The starting design is a 121-residue nanobody that sits against a mostly β-stranded surface of its target, a membrane protein from Micromonosporaceae. Every structure here is predicted, and every binding outcome is inferred from those structures rather than measured.

Target sequence: MKRSLASIALMGATVMLMSACQKTATGPLETRYELTGDAQATVTPSITSVDDSGEPRTVTEEKANVPWSQLLVINQGETVLEATPSKGALACRIVVEKKEVAKVTGASGQKVTCKAGVGE

Starting design: QVQLQESGGGLEQPGGSLRLSCATSGVDVSTSTVGWYRQAPGKQRELVATFITPSRIFYADFVEGRFTISRDNAKNTVYLQMNGLRPEDTAVYYCHAIARDTPNGKYFQYWGQGTQVTVSS

The predicted pose of the binder on its target:
Amino acid sequence: MKRSLASIALMGATVMLMSACQKTATGPLETRYELTGDAQATVTPSITSVDDSGEPRTVTEEKANVPWSQLLVINQGETVLEATPSKGALACRIVVEKKEVAKVTGASGQKVTCKAGVGE
Amino acid sequence: QVQLQESGGGLEQPGGSLRLSCATSGVDVSTSTVGWYRQAPGKQRELVATFITPSRIFYADFVEGRFTISRDNAKNTVYLQMNGLRPEDTAVYYCHAIARDTPNGKYFQYWGQGTQVTVSS
């Protein structure tokens, strides 16, 4: 047990107790980002999420094939998935802890944007 | 350029141990999001453990305290110590990093080529 969370403390003693008023301790959440569309299309997906300092951070994958998915662990706050397909229509989807929280289908050739609040 | 090179995979018995290493270049492991994912045949890739920040670590629930992520900043290397191995831990394990493409302030994600871990049933 003591090693499972290393120093942190997940239990962190810290706590203040403890853990009591933990409304801000939404721990990091597993978030899956998905893009579907023309099987011959490529995309450059961008994911924006809130970093530990509370600032937005945008992570981009260079050229990727469709269908595409990515699983990240992100903090509480807004997250955004954007991408433009090389051809055809693209759909984006955001799933937080196995619950779909955003889905958008774009027109052919158009950028899609999925936005969701995570942990609120 | 960024390179992630995994090593340390292999064949093990249930209950056994392996230590995976991810040697990095072009990424500063002391400040980057760096960690481990795995993908078993026929399954989606899933997160195992990652440094979210220099001081925060995330472990997936299935780890159940059996794996420990660590790093050696001087060697720019991240490790995954895997104990209590089970047949369902059989997968290709990938190192993953999110690092800043400096002047622009933009971040990119990077993957290693993977290392196979096989636990006999």

Numbering runs sequentially along each chain, not by an antibody scheme, and residues belong to the binder unless labelled as the target's.

CDR3 runs alongside a target strand, where Y107 forms backbone hydrogen bonds with target T58 and T60, while I98, F108 and Q109 pack nearby. In CDR2, I52 and F58 cover target P28 and V73, T53 touches target D52, and R56 forms a salt bridge with that aspartate. Framework residues Y37 and L47 rest against target L71.

## Mutant 1: I98->Y

In the prediction, I98->Y seems to diminish affinity greatly. I98 rests on target V59, whereas the tyrosine mutant cannot be placed reliably on the target. The larger, more polar ring may not fit the space that isoleucine fills.

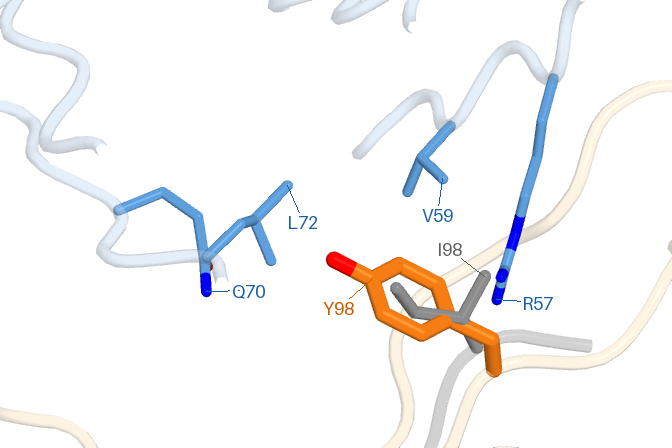
I98->Y near target R57, V59, Q70 and L72, with the old side chain gray, the new one orange and target residues blue. In every panel, a dashed line is a polar contact in that particular model; some don't hold up in repeat predictions, and the text doesn't count them.

## Mutant 2: I98->F/F108->L

The thing to know about I98->F/F108->L is that it sharply weakens the predicted interaction. In the baseline, I98 meets target V59 and F108 meets target T60 and E62, but the mutant has no dependable binding mode. A ring at 98 is again a suspect, although the leucine may contribute.

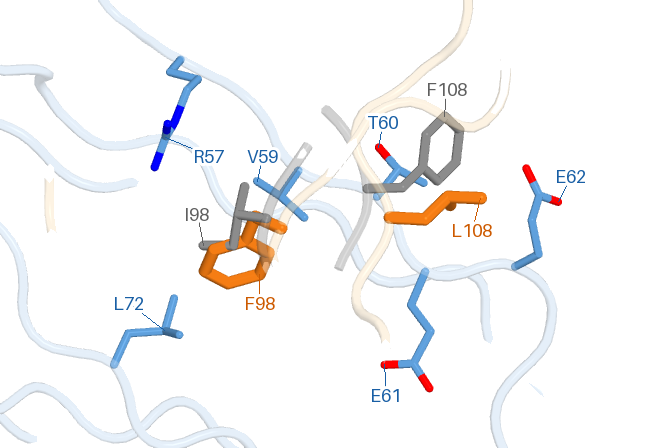
I98->F/F108->L with target R57, V59, T60, E61, E62 and L72.

## Mutant 3: Y107->R

Introduced into the binder, Y107->R gives a predicted affinity that is about the same. Arginine still lies against target R57 and V59 and keeps the backbone bond to target T60, though it loses the one to target T58 and brings positive charge near target R57. The retained contacts apparently need no ring. The baseline keeps tyrosine.

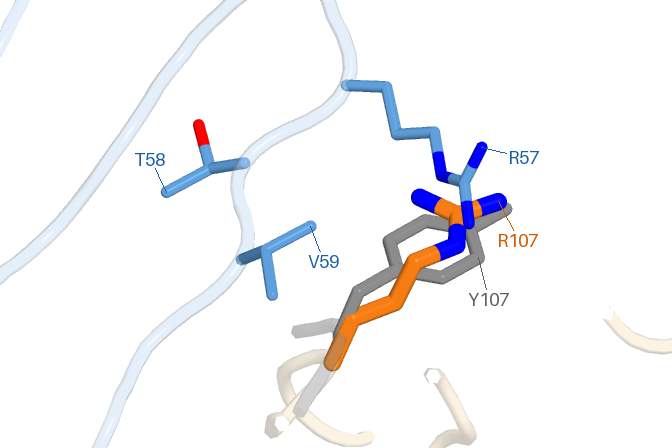
Y107->R beside target R57, T58 and V59.

## Mutant 4: T53->S/F108->Y

With T53->S/F108->Y, the binder is expected to be tighter than the baseline. Threonine only touches target D52, while serine also hydrogen-bonds to it. Y108 covers target T60 and E62 as phenylalanine does, and R56 loses a hydrogen bond to target N75. The serine's bond is a plausible source of the gain, but this pair cannot apportion credit. Both mutations enter the baseline.

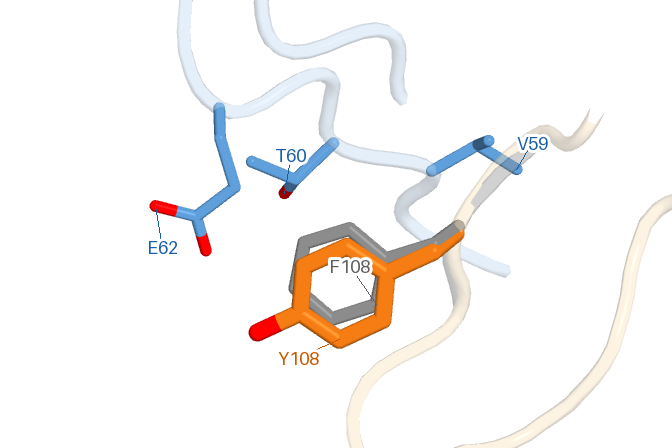
F108->Y beside target V59, T60 and E62.

## Mutant 5: I52->L

I52->L seems to leave the modelled affinity intact. Both isomers contact target P28, D52 and V73, so moving the side-chain branch makes little apparent difference in this background. Isoleucine stays.

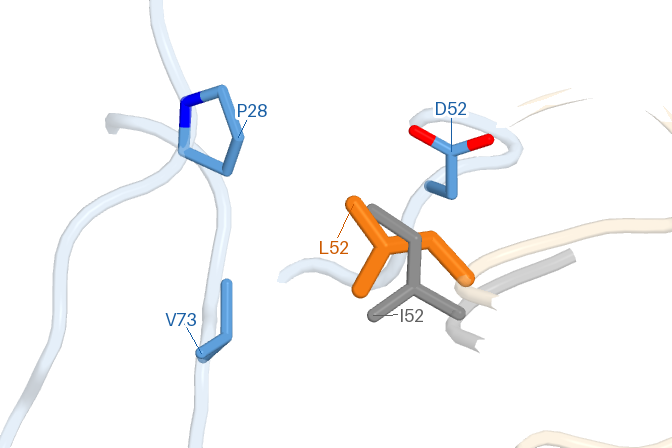
I52->L among target P28, D52 and V73.

## Mutant 6: F58->N/I98->Q

The main point about F58->N/I98->Q is that it greatly weakens the computed interaction. The baseline sets F58 against target P28, E30 and V73, and I98 against target R57 and V59. With amides at both positions, no convincing complex emerges. Loss of nonpolar packing at either site could be responsible.

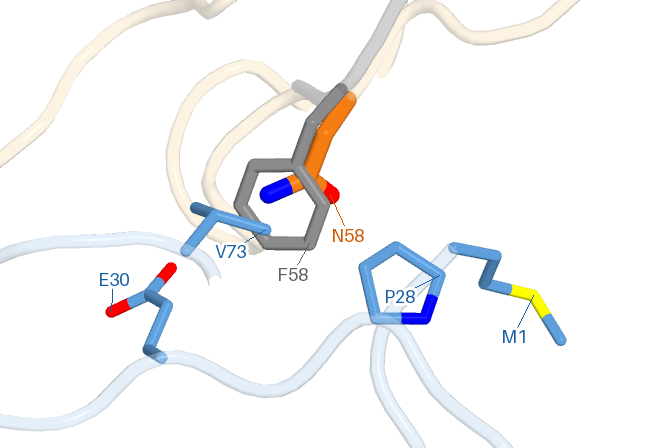
F58->N, with the mutant laid onto the earlier design's pose, near target P28, E30 and V73.

## Mutant 7: Q109->A

Once in the binder, Q109->A improves the predicted affinity. Glutamine touches target V59 and hydrogen-bonds to target Q70. Alanine gives up both contacts, and I52 leaves target P28, but the backbone at 109 now bonds to that of target T60. A small side chain may let CDR3 settle more comfortably against the target strand. A109 joins the baseline.

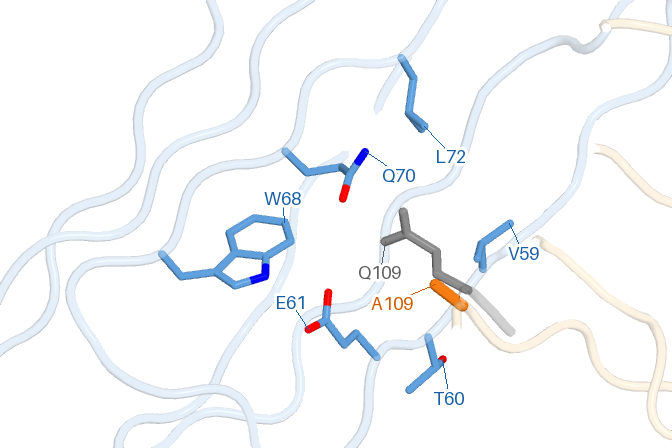
Q109->A near target V59, T60, E61 and Q70.

## Mutant 8: A109->N

A109->N yields a binder predicted to be looser than the baseline. Asparagine keeps the backbone bond to target T60, touches target V59 and adds hydrogen bonds to target E61 and Q70. Elsewhere, I52 regains target P28, while Q44 loses a hydrogen bond to target E34. The added bonds may not repay the cost of stripping water from the amide and adjusting the interface.

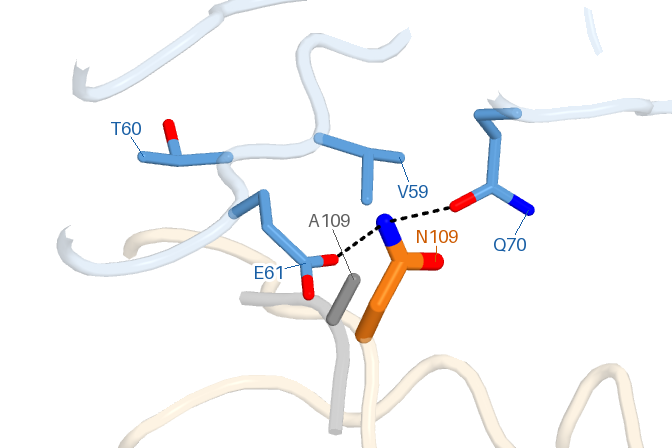
A109->N with target V59, T60, E61 and Q70.

## Mutant 9: F58->D/A109->W

F58->D/A109->W appears to diminish predicted affinity severely. The mutant's placement is too uncertain to show what replaces the F58 packing or the A109 backbone bond. Aspartate would put negative charge near target E30, and tryptophan could crowd the paired strands, but these effects cannot be separated.

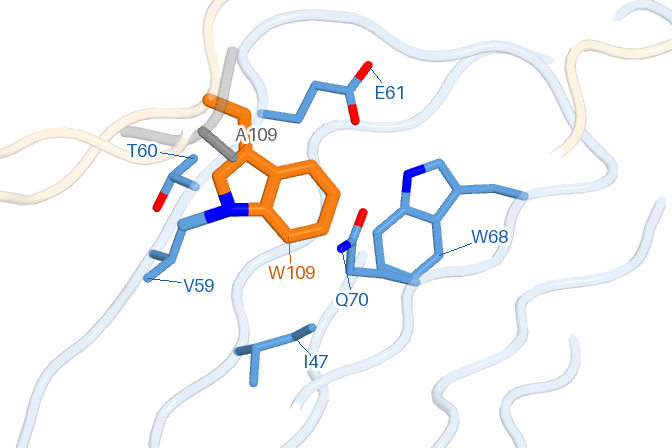
A109->W near target V59, T60, E61, W68 and Q70.

## Mutant 10: I52->L/Y108->I

What matters about I52->L/Y108->I is that it weakens the modelled interaction. Y108 lies against target T60 and E62, whereas isoleucine only grazes these and target V59. L52 keeps target D52 and adds target P28 and V73, while F58 loses target P28 and Y107 gains a backbone bond to target T58. Losing the ring at 108 may be costly, but leucine could share responsibility.

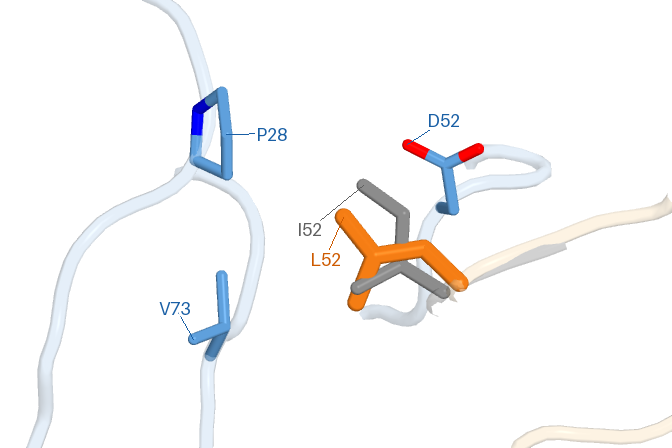
I52->L beside target P28, D52 and V73.

## Mutant 11: F58->R

Introduced alone, F58->R gives a predicted affinity that is badly compromised. Phenylalanine spans target P28, E30 and V73, but arginine retains only the valine contact, and Q44 loses hydrogen bonds to target R32 and E34. No salt bridge to target E30 appears, so a nearby opposite charge does not guarantee a pairing.

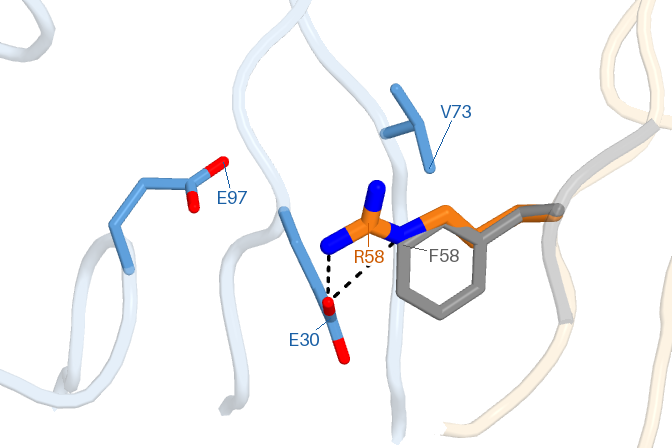
F58->R, with the old binder laid onto the new pose, near target E30, V73 and E97.

## Mutant 12: F58->V

With F58->V, the binder is expected to be far looser than the baseline. Valine reaches target V73 but not target P28 or E30, and R56 no longer packs against target D52. Hydrophobicity alone seems insufficient here, and the patch probably needs the reach and flat face of a ring.

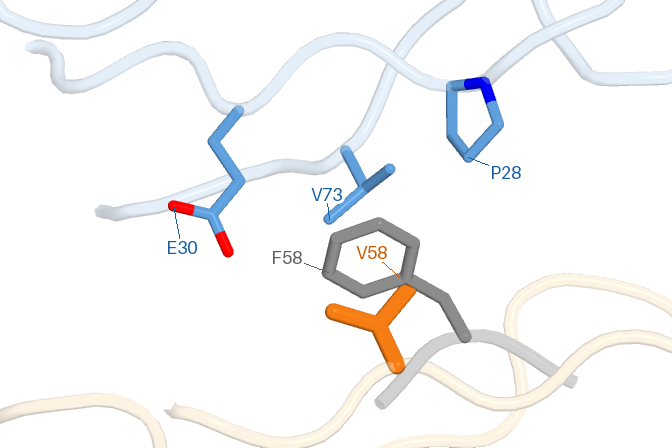
F58->V with target P28, E30 and V73.

## Mutant 13: S53->T

The reversion S53->T seems to reduce the computed affinity. Threonine still touches target D52 but loses the hydrogen bond, perhaps because its methyl group hinders the hydroxyl's orientation. I52 also trades contact with target D52 for target P28. Because Y108 is unchanged, this mutant shows a predicted benefit from serine itself.

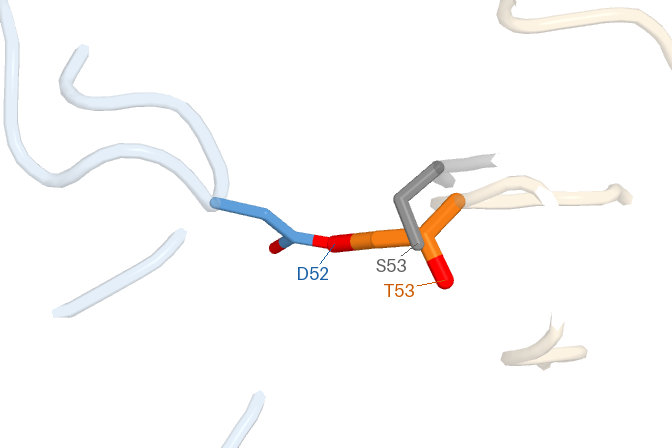
S53->T beside target D52.

## Mutant 14: S53->K

The thing to note about S53->K is that it weakens the predicted interaction. Lysine makes only glancing contact with target D52, in place of serine's hydrogen bond, and F58 loses target P28. The long, flexible chain may be poorly suited to a carboxylate this close.

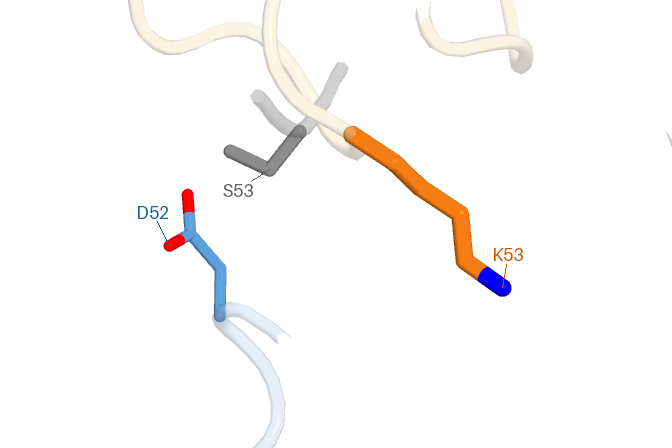
S53->K beside target D52.

## Mutant 15: F58->H

Placed in the binder, F58->H gives an improved predicted affinity. Histidine preserves the contacts with target P28, E30 and V73 and adds a hydrogen bond to the glutamate. A flat ring bearing a hydrogen-bond donor appears to suit this partly nonpolar, partly acidic patch. H58 is carried forward.

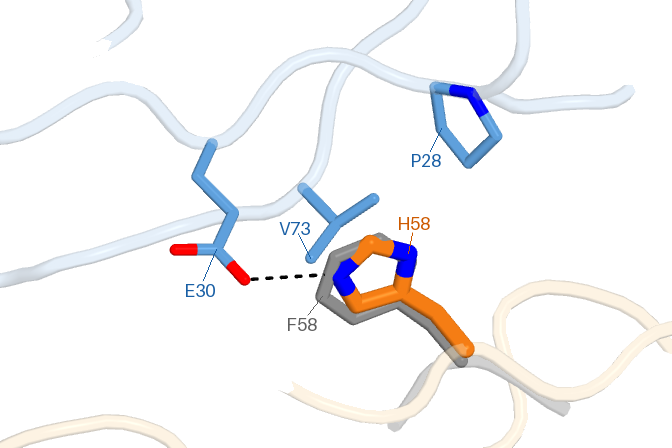
F58->H with target P28, E30 and V73.

## Mutant 16: I52->L

Here I52->L yields a binder predicted to be looser than the baseline. Both residues touch target D52 and V73, so the contacts do not explain the loss. The same mutation is neutral in mutant 5, which suggests that its effect depends on the surrounding sequence. Isoleucine is retained.

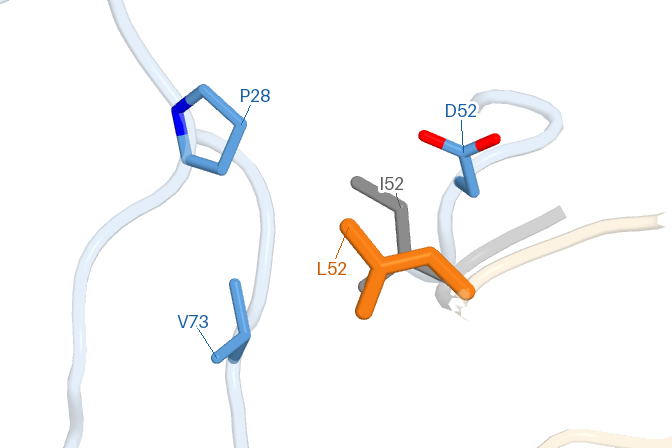
I52->L near target P28, D52 and V73.

## The final design

The best design is mutant 15, which carries T53->S/F58->H/F108->Y/Q109->A. It is predicted to bind far better than the starting design, and its interface is modelled with confidence.

Final sequence: QVQLQESGGGLEQPGGSLRLSCATSGVDVSTSTVGWYRQAPGKQRELVATFISPSRIHYADFVEGRFTISRDNAKNTVYLQMNGLRPEDTAVYYCHAIARDTPNGKYYAYWGQGTQVTVSS

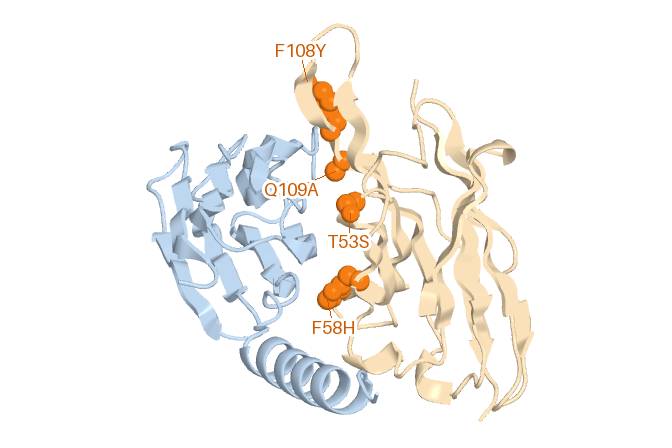
The final complex, with the target pale blue, the binder pale orange and the side chains that differ from the start as orange spheres.

## What this target wants

The predictions favor a CDR3 that pairs with the backbone of target T60 through positions 107 and 109. Alanine is preferred over the amides at 109, while 107 accepts tyrosine or arginine. Isoleucine at 98 covers target R57 and V59, and an aromatic ring at 108 covers target T60 and E62, although no mutation at 108 is tested alone.

In CDR2, they favor a ring at 58, especially histidine, which can also bond to target E30. Around target D52 they favor serine at 53 and isoleucine at 52. The R56 salt bridge and the contacts from T33, Y37, Q44, R45 and L47 complete the interface, but their importance is untested.

The predictions argue against tyrosine, and possibly any bulky ring, at 98, arginine or valine at 58, and threonine or lysine at 53. On this surface, an added polar group appears most useful when it leaves the existing packing undisturbed.